# A minibinder against a beta/gamma crystallin: interface chemistry, step by step

The starting design is a 64-residue minibinder that lays its fourth strand alongside a strand of the target, a beta/gamma crystallin from Gammaproteobacteria.

Target: MMSNLMRSCVAASIVFVAGQANAACKISEHWDFQGQTGVVQDNDYVRFAVQGSPEDRHLPARKNRTFWDPSWRNMISAVELSPNCKAVFFMTPGLGQGHVLVKETTPRLPENINDKTQGMICECTN

Starting binder: MKERFKVRLTVGGRTIDFTVTIPINDIDRLVDLLYERVPGVSVSFESERGITYYFPSEEEEARQ

Folding the sequences together gives this model.
């Protein structure tokens, strides 16, 4: 049992993707950067819905490189920004066309954003 | 609790800037009222913590 965990940790440490060294927005499931984490690269738009679902169709279209990941829907509690990056969050469809711009690393997203995100864009400038 | 926001209202190319101090959960209710009463409005709320809540007008949304 413990040997499987040790083997898994070693295997994970070997995986290295060159593109992930770029400026990015790191998201976390819980406040203070705890829990499950994900990395959204510069210019990526991640729609937190099954592609083509009603939830997906309510999200705005954008020119960014687009991905779908329903597993992050309504889960984001914290975001860590690389320098010169900002995160754009799309909220519950009941807010119409509104979105939220976060320009600073935020260990505790406020209650009106926490657990309500429907998609996000990471945008970085250099 | 209440938080200070810098608010920017834009209607027909005209912009009004002011400050409010309201509970963060009242933003959505205020926006709903603005959309109902002021056709073509866009509004943003900028917190002191680097978070901006942006609500575009229909015209702005159509250009994207």
């Amino acid at each position: 049992m413990m040997s499987n965990l040790m083997r898994s940790c070693v295997a994970a440490s070997i995986v290295f993707v060159a593109g992930q060294a770029n400026a990015a927005c790191k998201i976390s499931e819980h406040w203070d950067f705890q829990g499950q984490t994900g990395v959204v690269q510069d210019n990526d738009y991640v729609r937190f819905a099954v592609q083509g679902s009603p939830e997906d169709r309510h999200l705005p279209a954008r020119k960014n490189r687009t991905f779908w990941d329903p597993s992050w829907r309504n889960m984001i509690s914290a975001v860590e920004l690389s320098p010169n990056c900002k995160a754009v969050f799309f909220m519950t469809p009941g807010l119409g066309q509104g979105h939220v711009l976060v320009k600073e690393t935020t260990p505790r997203l406020p209650e009106n954003i926490n657990d309500k995100t429907q998609g996000m864009i990471c945008e970085c400038t250099n | 609790m209440k938080e200070r926001f810098k608010v920017r209202l834009t209607v027909g190319g005209r912009t009004i800037d002011f400050t409010v101090t309201i509970p963060i959960n009242d933003i959505d209710r205020l926006v709903d009222l603005l959309y109902e009463r002021v056709p073509g409005v866009s509004v943003s709320f900028e917190s002191e913590r680097g978070i901006t809540y942006y609500f575009p007008s229909e015209e702005e949304e159509a250009r994207q």

Binder G50, T52 and Y54 form backbone hydrogen bonds with target K103, L101 and H99. Helix 1 reaches the target's P110–N112 loop and L95, while binder P56 and E61 rest against target Q97.

Nothing here is measured in a lab: the structures and the outcomes are both computer predictions. Each step is compared with the incumbent, the best design so far.

## The two helices and the pairing strand

Step 1 is Y35R, replacing a helix 1 tyrosine with no lasting target contact. It likely ties with the incumbent on binding and is dropped. The arginine hydrogen bonds to the backbone of target G96, but binder I24 loses target P110, so gains and losses may cancel.

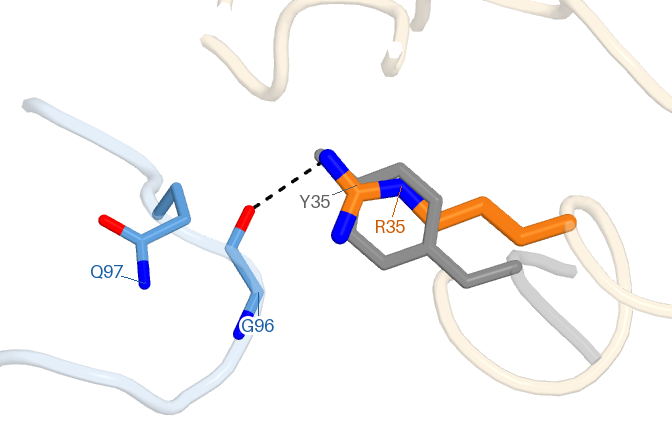
Y35R near target G96 and Q97, with the old side chain gray, the new one orange and target residues blue. Each close-up shows one of several predicted models, with close polar atoms joined by dashes; some don't hold up in repeat predictions, and the text doesn't count them.

Step 2 is E61R, in helix 2, where the glutamate leans on target Q97. Predicted affinity stays flat, so the incumbent stands. The arginine only grazes Q97, suggesting that charge matters little here in this pose.

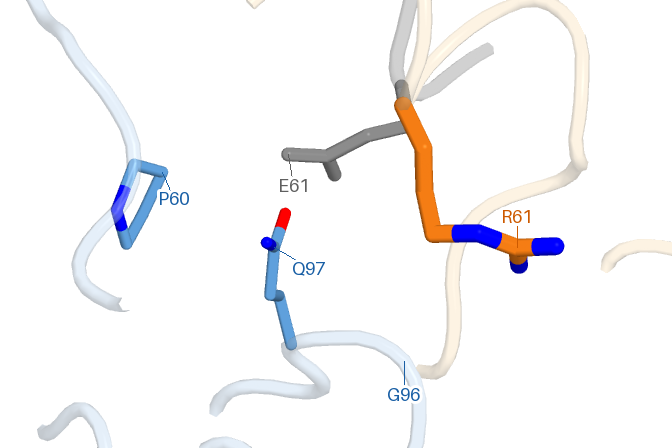
E61R with target P60, G96 and Q97.

Step 3 is I24N+I27L+I51F. I24 lies against target P110, E111 and N112, I27 brushes N112, and I51 sits among target V102, P110 and I113. The complex shows about the same modelled binding, and the set is dropped. N24 hydrogen bonds to N112, L27 stays marginal and F51 adds target T106. Loss of binder G50's backbone bond to target K103 may offset the gains.

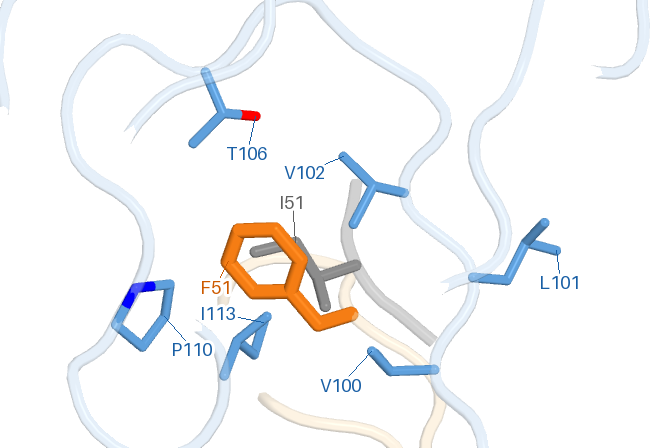
I51F among target V102, T106, P110 and I113.

Step 4 is T52E, where the threonine pairs through its backbone with target L101. This is another predicted tie, and it is not kept. The glutamate preserves the pairing and lies along L101, while binder E46 gains a salt bridge to target K103, apparently to little effect.

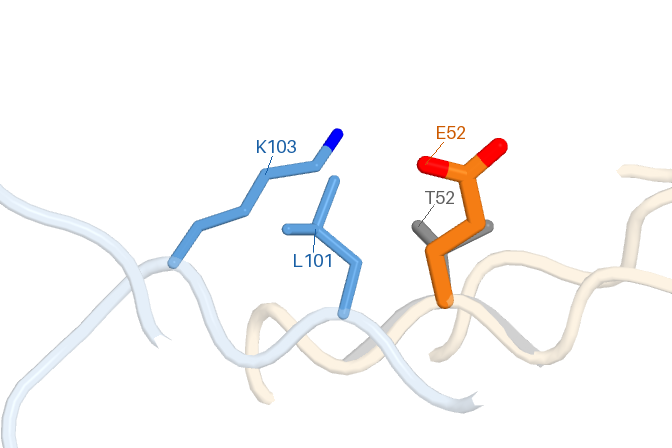
T52E beside target L101 and K103.

Step 5 is I24N+I51F+T52E, replacing the residues against the target's P110–N112 loop, V102 patch and L101 backbone. Predicted affinity rises sharply, and this becomes the incumbent. N24 hydrogen bonds to the backbone and side chain of target N112, F51 covers target V102, T106 and P110, and E52 now forms its own salt bridge with target K103. G50's backbone bond is again lost. Since these replacements tied in steps 3 and 4, they probably work together, anchoring helix and strand at once.

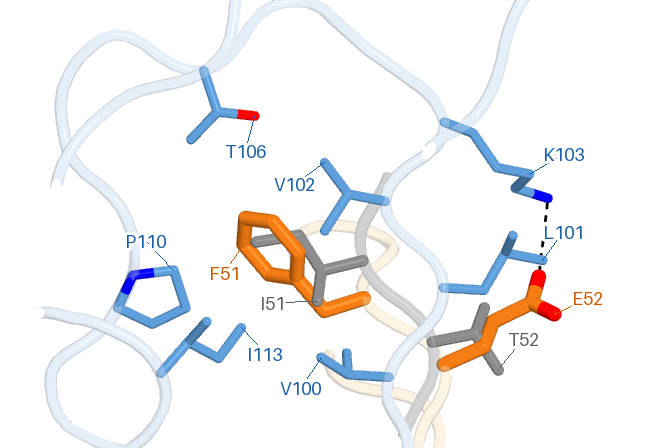
I51F+T52E with target L101, V102, K103, T106 and P110.

## The N112 contact and strand 4

Step 6 is N24S+P56Y+Q64L. N24 hydrogen bonds to target N112, P56 rests on target Q97, and Q64 on target P60. The complex shows badly impaired binding in the prediction, and the incumbent stays. S24 touches N112 without hydrogen bonding, Y56 moves to target H99, and L64 only skims target R62. Serine may be too short for asparagine's job, though all three replacements are suspects.

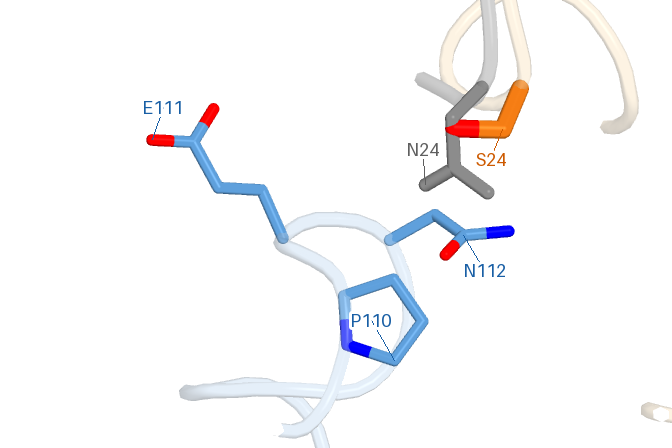
N24S beside target P110, E111 and N112.

Step 7 is E52F+Y53R+E61D. E52 holds target L101 and K103, Y53 lies across target M91, V100, N112 and I113, and E61 contacts target G96 and Q97. The variant likely loses by a wide margin and is discarded. The model cannot place it reliably, so its contacts are unknown. Removing a salt bridge while putting a charge on a largely nonpolar patch is a plausible cause.

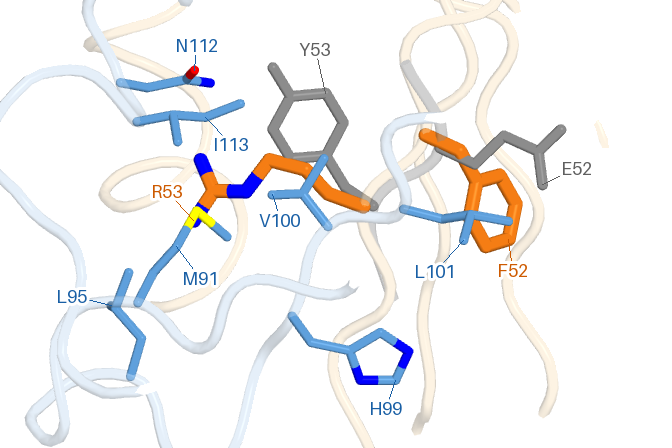
E52F+Y53R, laid onto the earlier design's pose, near target M91, V100, L101 and N112.

Step 8 is G50N, at a glycine that only brushes target L101 and K103. Predicted affinity falls steeply, so glycine stays. No trustworthy pose emerges, and those faint contacts do not explain the loss. The start of strand 4 may need glycine's small size or its unusual backbone angles.

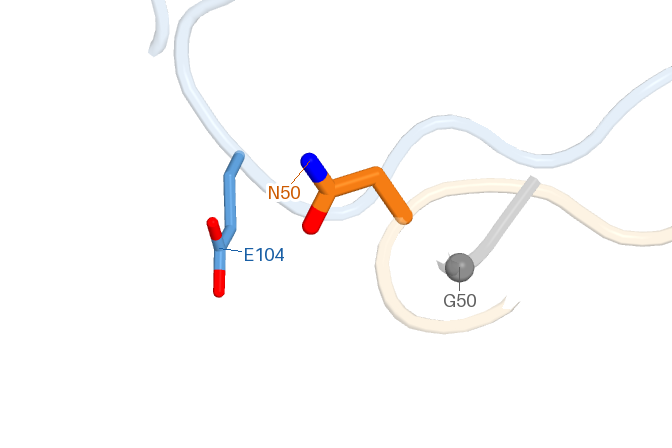
G50N near target E104.

Step 9 is N24Q+N25F+F51L. N24 bonds to target N112, N25 to target E111 and K116, and F51 covers the target's V102 patch. Modelled binding is much weaker, the placement is uncertain, and the set is rejected. Phenylalanine cannot make N25's side-chain hydrogen bonds, glutamine moves the amide outward and leucine offers less surface. Any of these could contribute.

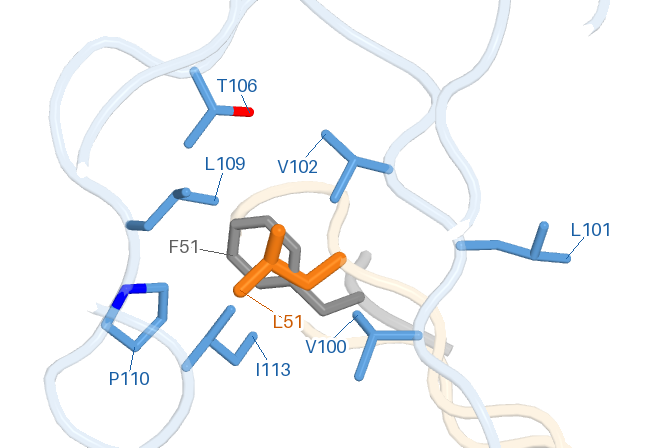
F51L among target V102, T106 and P110.

Step 10 is R14K+N24I+E52Q. R14, on strand 2, has no regular target partner, whereas N24 holds target N112 and E52 holds target L101 and K103. The variant likely loses heavily, yields no dependable pose and is dropped. It removes both the amide at 24 and the charge at 52, which fits the idea that these support the step 5 arrangement.

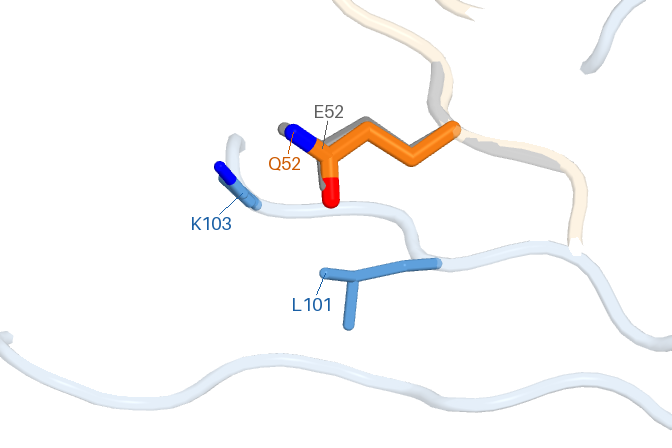
E52Q beside target L101 and K103.

## The L95–Q97 loop and the V100 patch

Step 11 is E61R again. In this incumbent, the glutamate touches target G96 and Q97 and hydrogen bonds to the Q97 backbone. Predicted affinity goes up, and the replacement is carried forward. Arginine gives up that bond but lies against both residues, and binder P56 gains G96. The loop may be seated more snugly. Compare step 2: a replacement's value depends on the design around it.

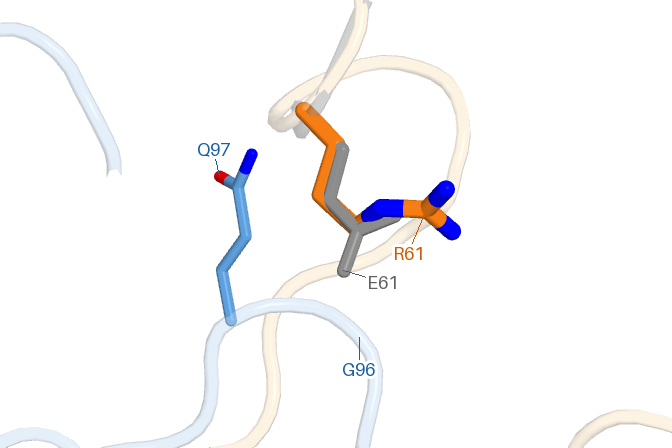
E61R against target G96 and Q97.

Step 12 is N24L+Y53W+P56Q. N24 and Y53 both hydrogen bond to target N112, Y53 also covers target M91 and V100, and P56 meets target G96 and Q97. The complex shows greatly impaired binding in the model, so the incumbent holds. L24 and W53 reach target P110 but neither bonds to N112, and Q56 scarcely meets G96. Extra nonpolar contact seems a poor trade for what is lost.

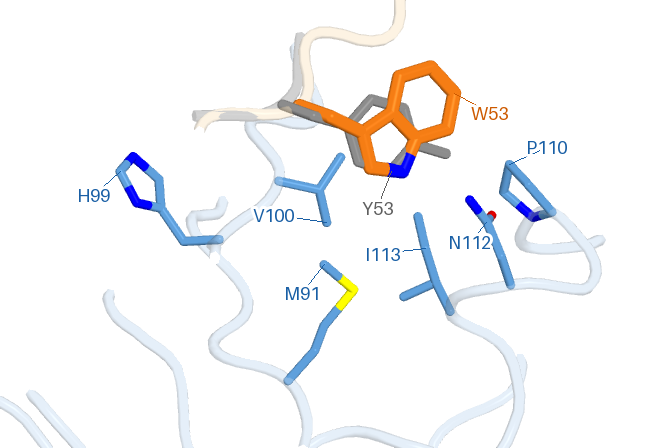
Y53W among target M91, V100, P110, N112 and I113.

Step 13 is T21I+I27L+Y35R. T21 has no persistent target contact, I27 grazes target N112, and Y35 now touches target G96. The set likely ties and is left behind. I21 and L27 add nothing visible. R35 bonds to the G96 backbone, but binder P56 and R61 lose G96, which may even things out.

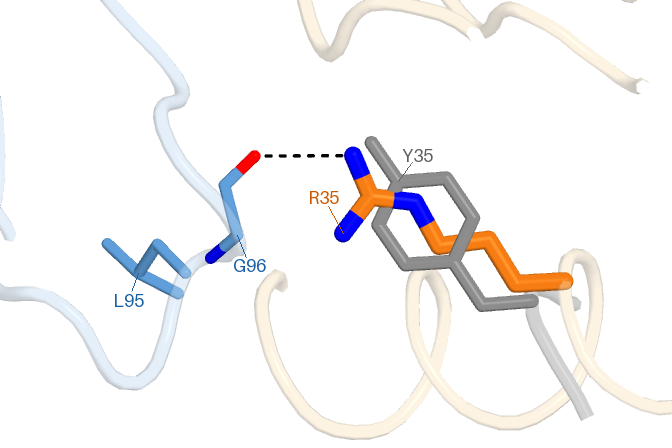
Y35R beside target L95 and G96.

Step 14 is D32N, at a helix 1 aspartate just within reach of target L95. Predicted affinity is level, and the incumbent remains. Asparagine settles against L95. A neutral group should suit a leucine neighbour, but no benefit shows.

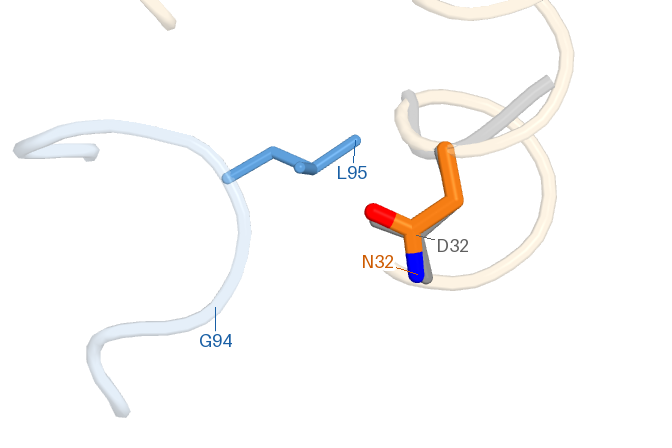
D32N near target G94 and L95.

Step 15 is Y53T, replacing the ring that spans target M91, V100 and N112. Modelled binding is severely impaired, so tyrosine stays. Threonine still touches V100 and hydrogen bonds to N112, but loses its packing against M91 and N112. This single replacement suggests that the hydrogen bond is not enough without the ring's coverage.

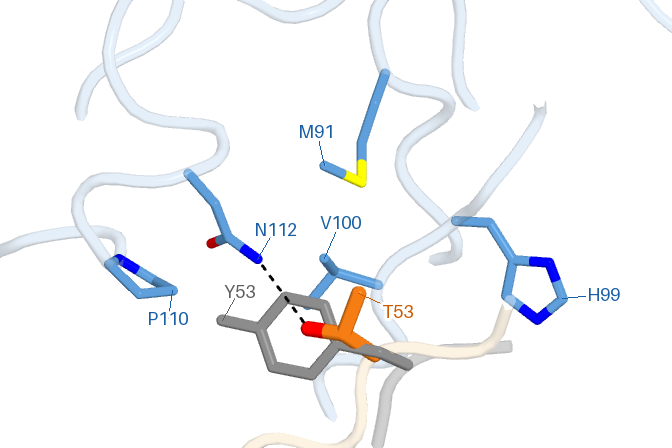
Y53T among target M91, V100 and N112.

Step 16 is D28W+Y35W+Q64M. D28 brushes target M91, Y35 touches target G96, and Q64 rests on target P60. The variant likely loses badly and is set aside. With no credible pose the cause is unclear, though two tryptophans on helix 1 may crowd the interface.

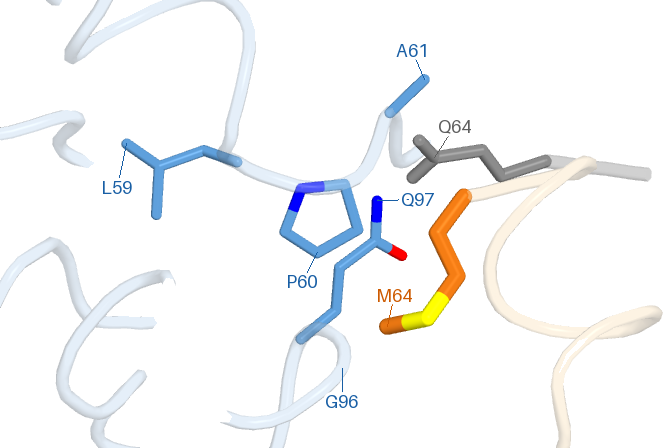
Q64M, laid onto the earlier design's pose, near target L59, P60 and A61.

Step 17 is K6D+I27L+D32N. K6, on strand 1, makes no sustained target contact, while I27 and D32 just reach target N112 and L95 respectively. Predicted affinity rises, and this becomes the incumbent. D6 has no target partner, L27 and N32 remain marginal, and binder V31 newly meets L95. Helix 1 may sit slightly better, but the contacts explain little, and D32N alone tied.

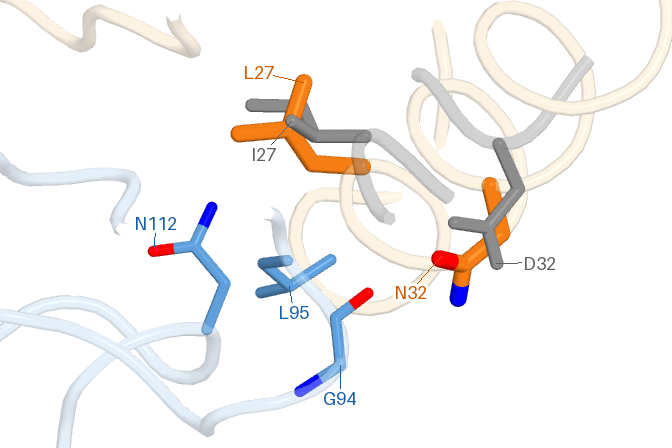
D32N+I27L with target G94, L95 and N112.

Step 18 is N24H+L27Q+Y53W. N24 bonds to target E111 and N112, L27 skims N112, and Y53 bonds to N112 while covering target M91 and V100. The complex shows far weaker predicted binding, and the set is rejected. H24 and Q27 both bond to N112, but position 24 loses its bonds to the target backbone. W53 adds target I113 and loses the N112 bond, while binder Y35 and P56 leave target G96. Precise geometry seems to matter more than simply offering polar groups.

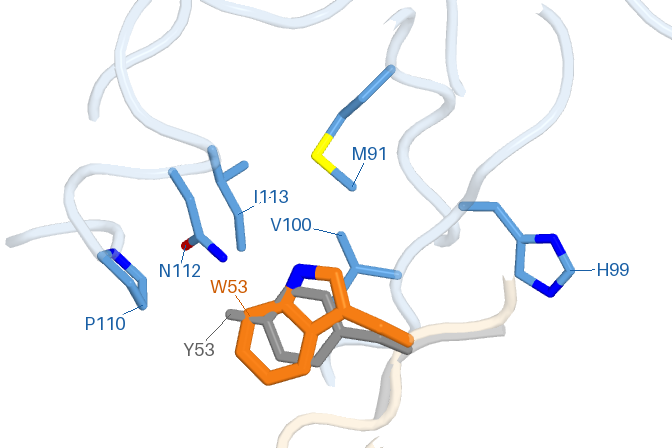
Y53W with target M91, V100, N112 and I113.

Step 19 is F55N, where the strand 4 phenylalanine sits among target M91, L95 and G98. It likely loses to the incumbent and is not kept. Asparagine only grazes G98. Binder V31, Y53 and P56 also lose target L95, M91 and G96 respectively, so the ring probably holds a small hydrophobic cluster together.

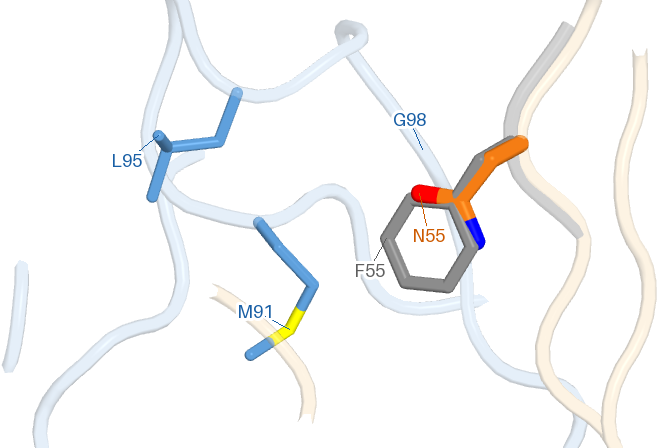
F55N near target M91, L95 and G98.

## The whole interface

The best design is the one from step 17, carrying K6D+I24N+I27L+D32N+I51F+T52E+E61R. It is predicted to bind far better than the start, with a confidently modelled interface.

Final binder: MKERFDVRLTVGGRTIDFTVTIPNNDLDRLVNLLYERVPGVSVSFESERGFEYYFPSEEERARQ

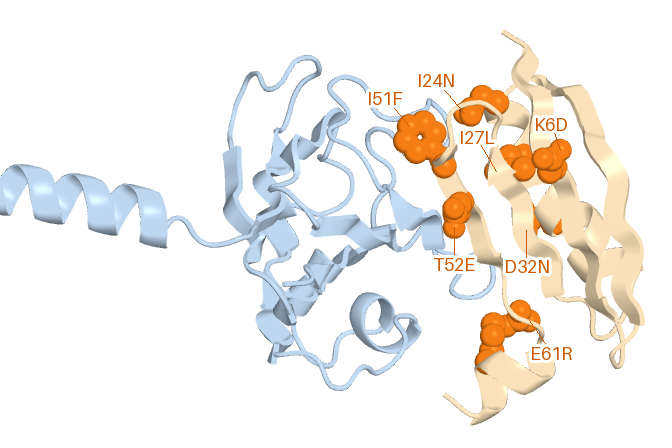
The final complex, with the target pale blue, the binder pale orange and side chains that differ from the start as orange spheres.

The predictions favor a strand paired through binder positions 52 and 54 with target L101 and H99. Along it, they favor tyrosine at 53 to cover target M91 and V100 and bond to N112, and phenylalanine at 55 against target M91 and L95. Phenylalanine at 51 over target V102, glutamate at 52 facing target K103 and asparagine at 24 bonding to the target's E111–N112 loop are favored as a set. With those in place, arginine at 61 suits target G96 and Q97, next to binder P56.

The clearest things to avoid are shrinking the rings at 53 and 55 and replacing G50 with asparagine. Every variant that gives up N24 also fares much worse in the predictions, as does every one that introduces tryptophan, though those always come with other replacements.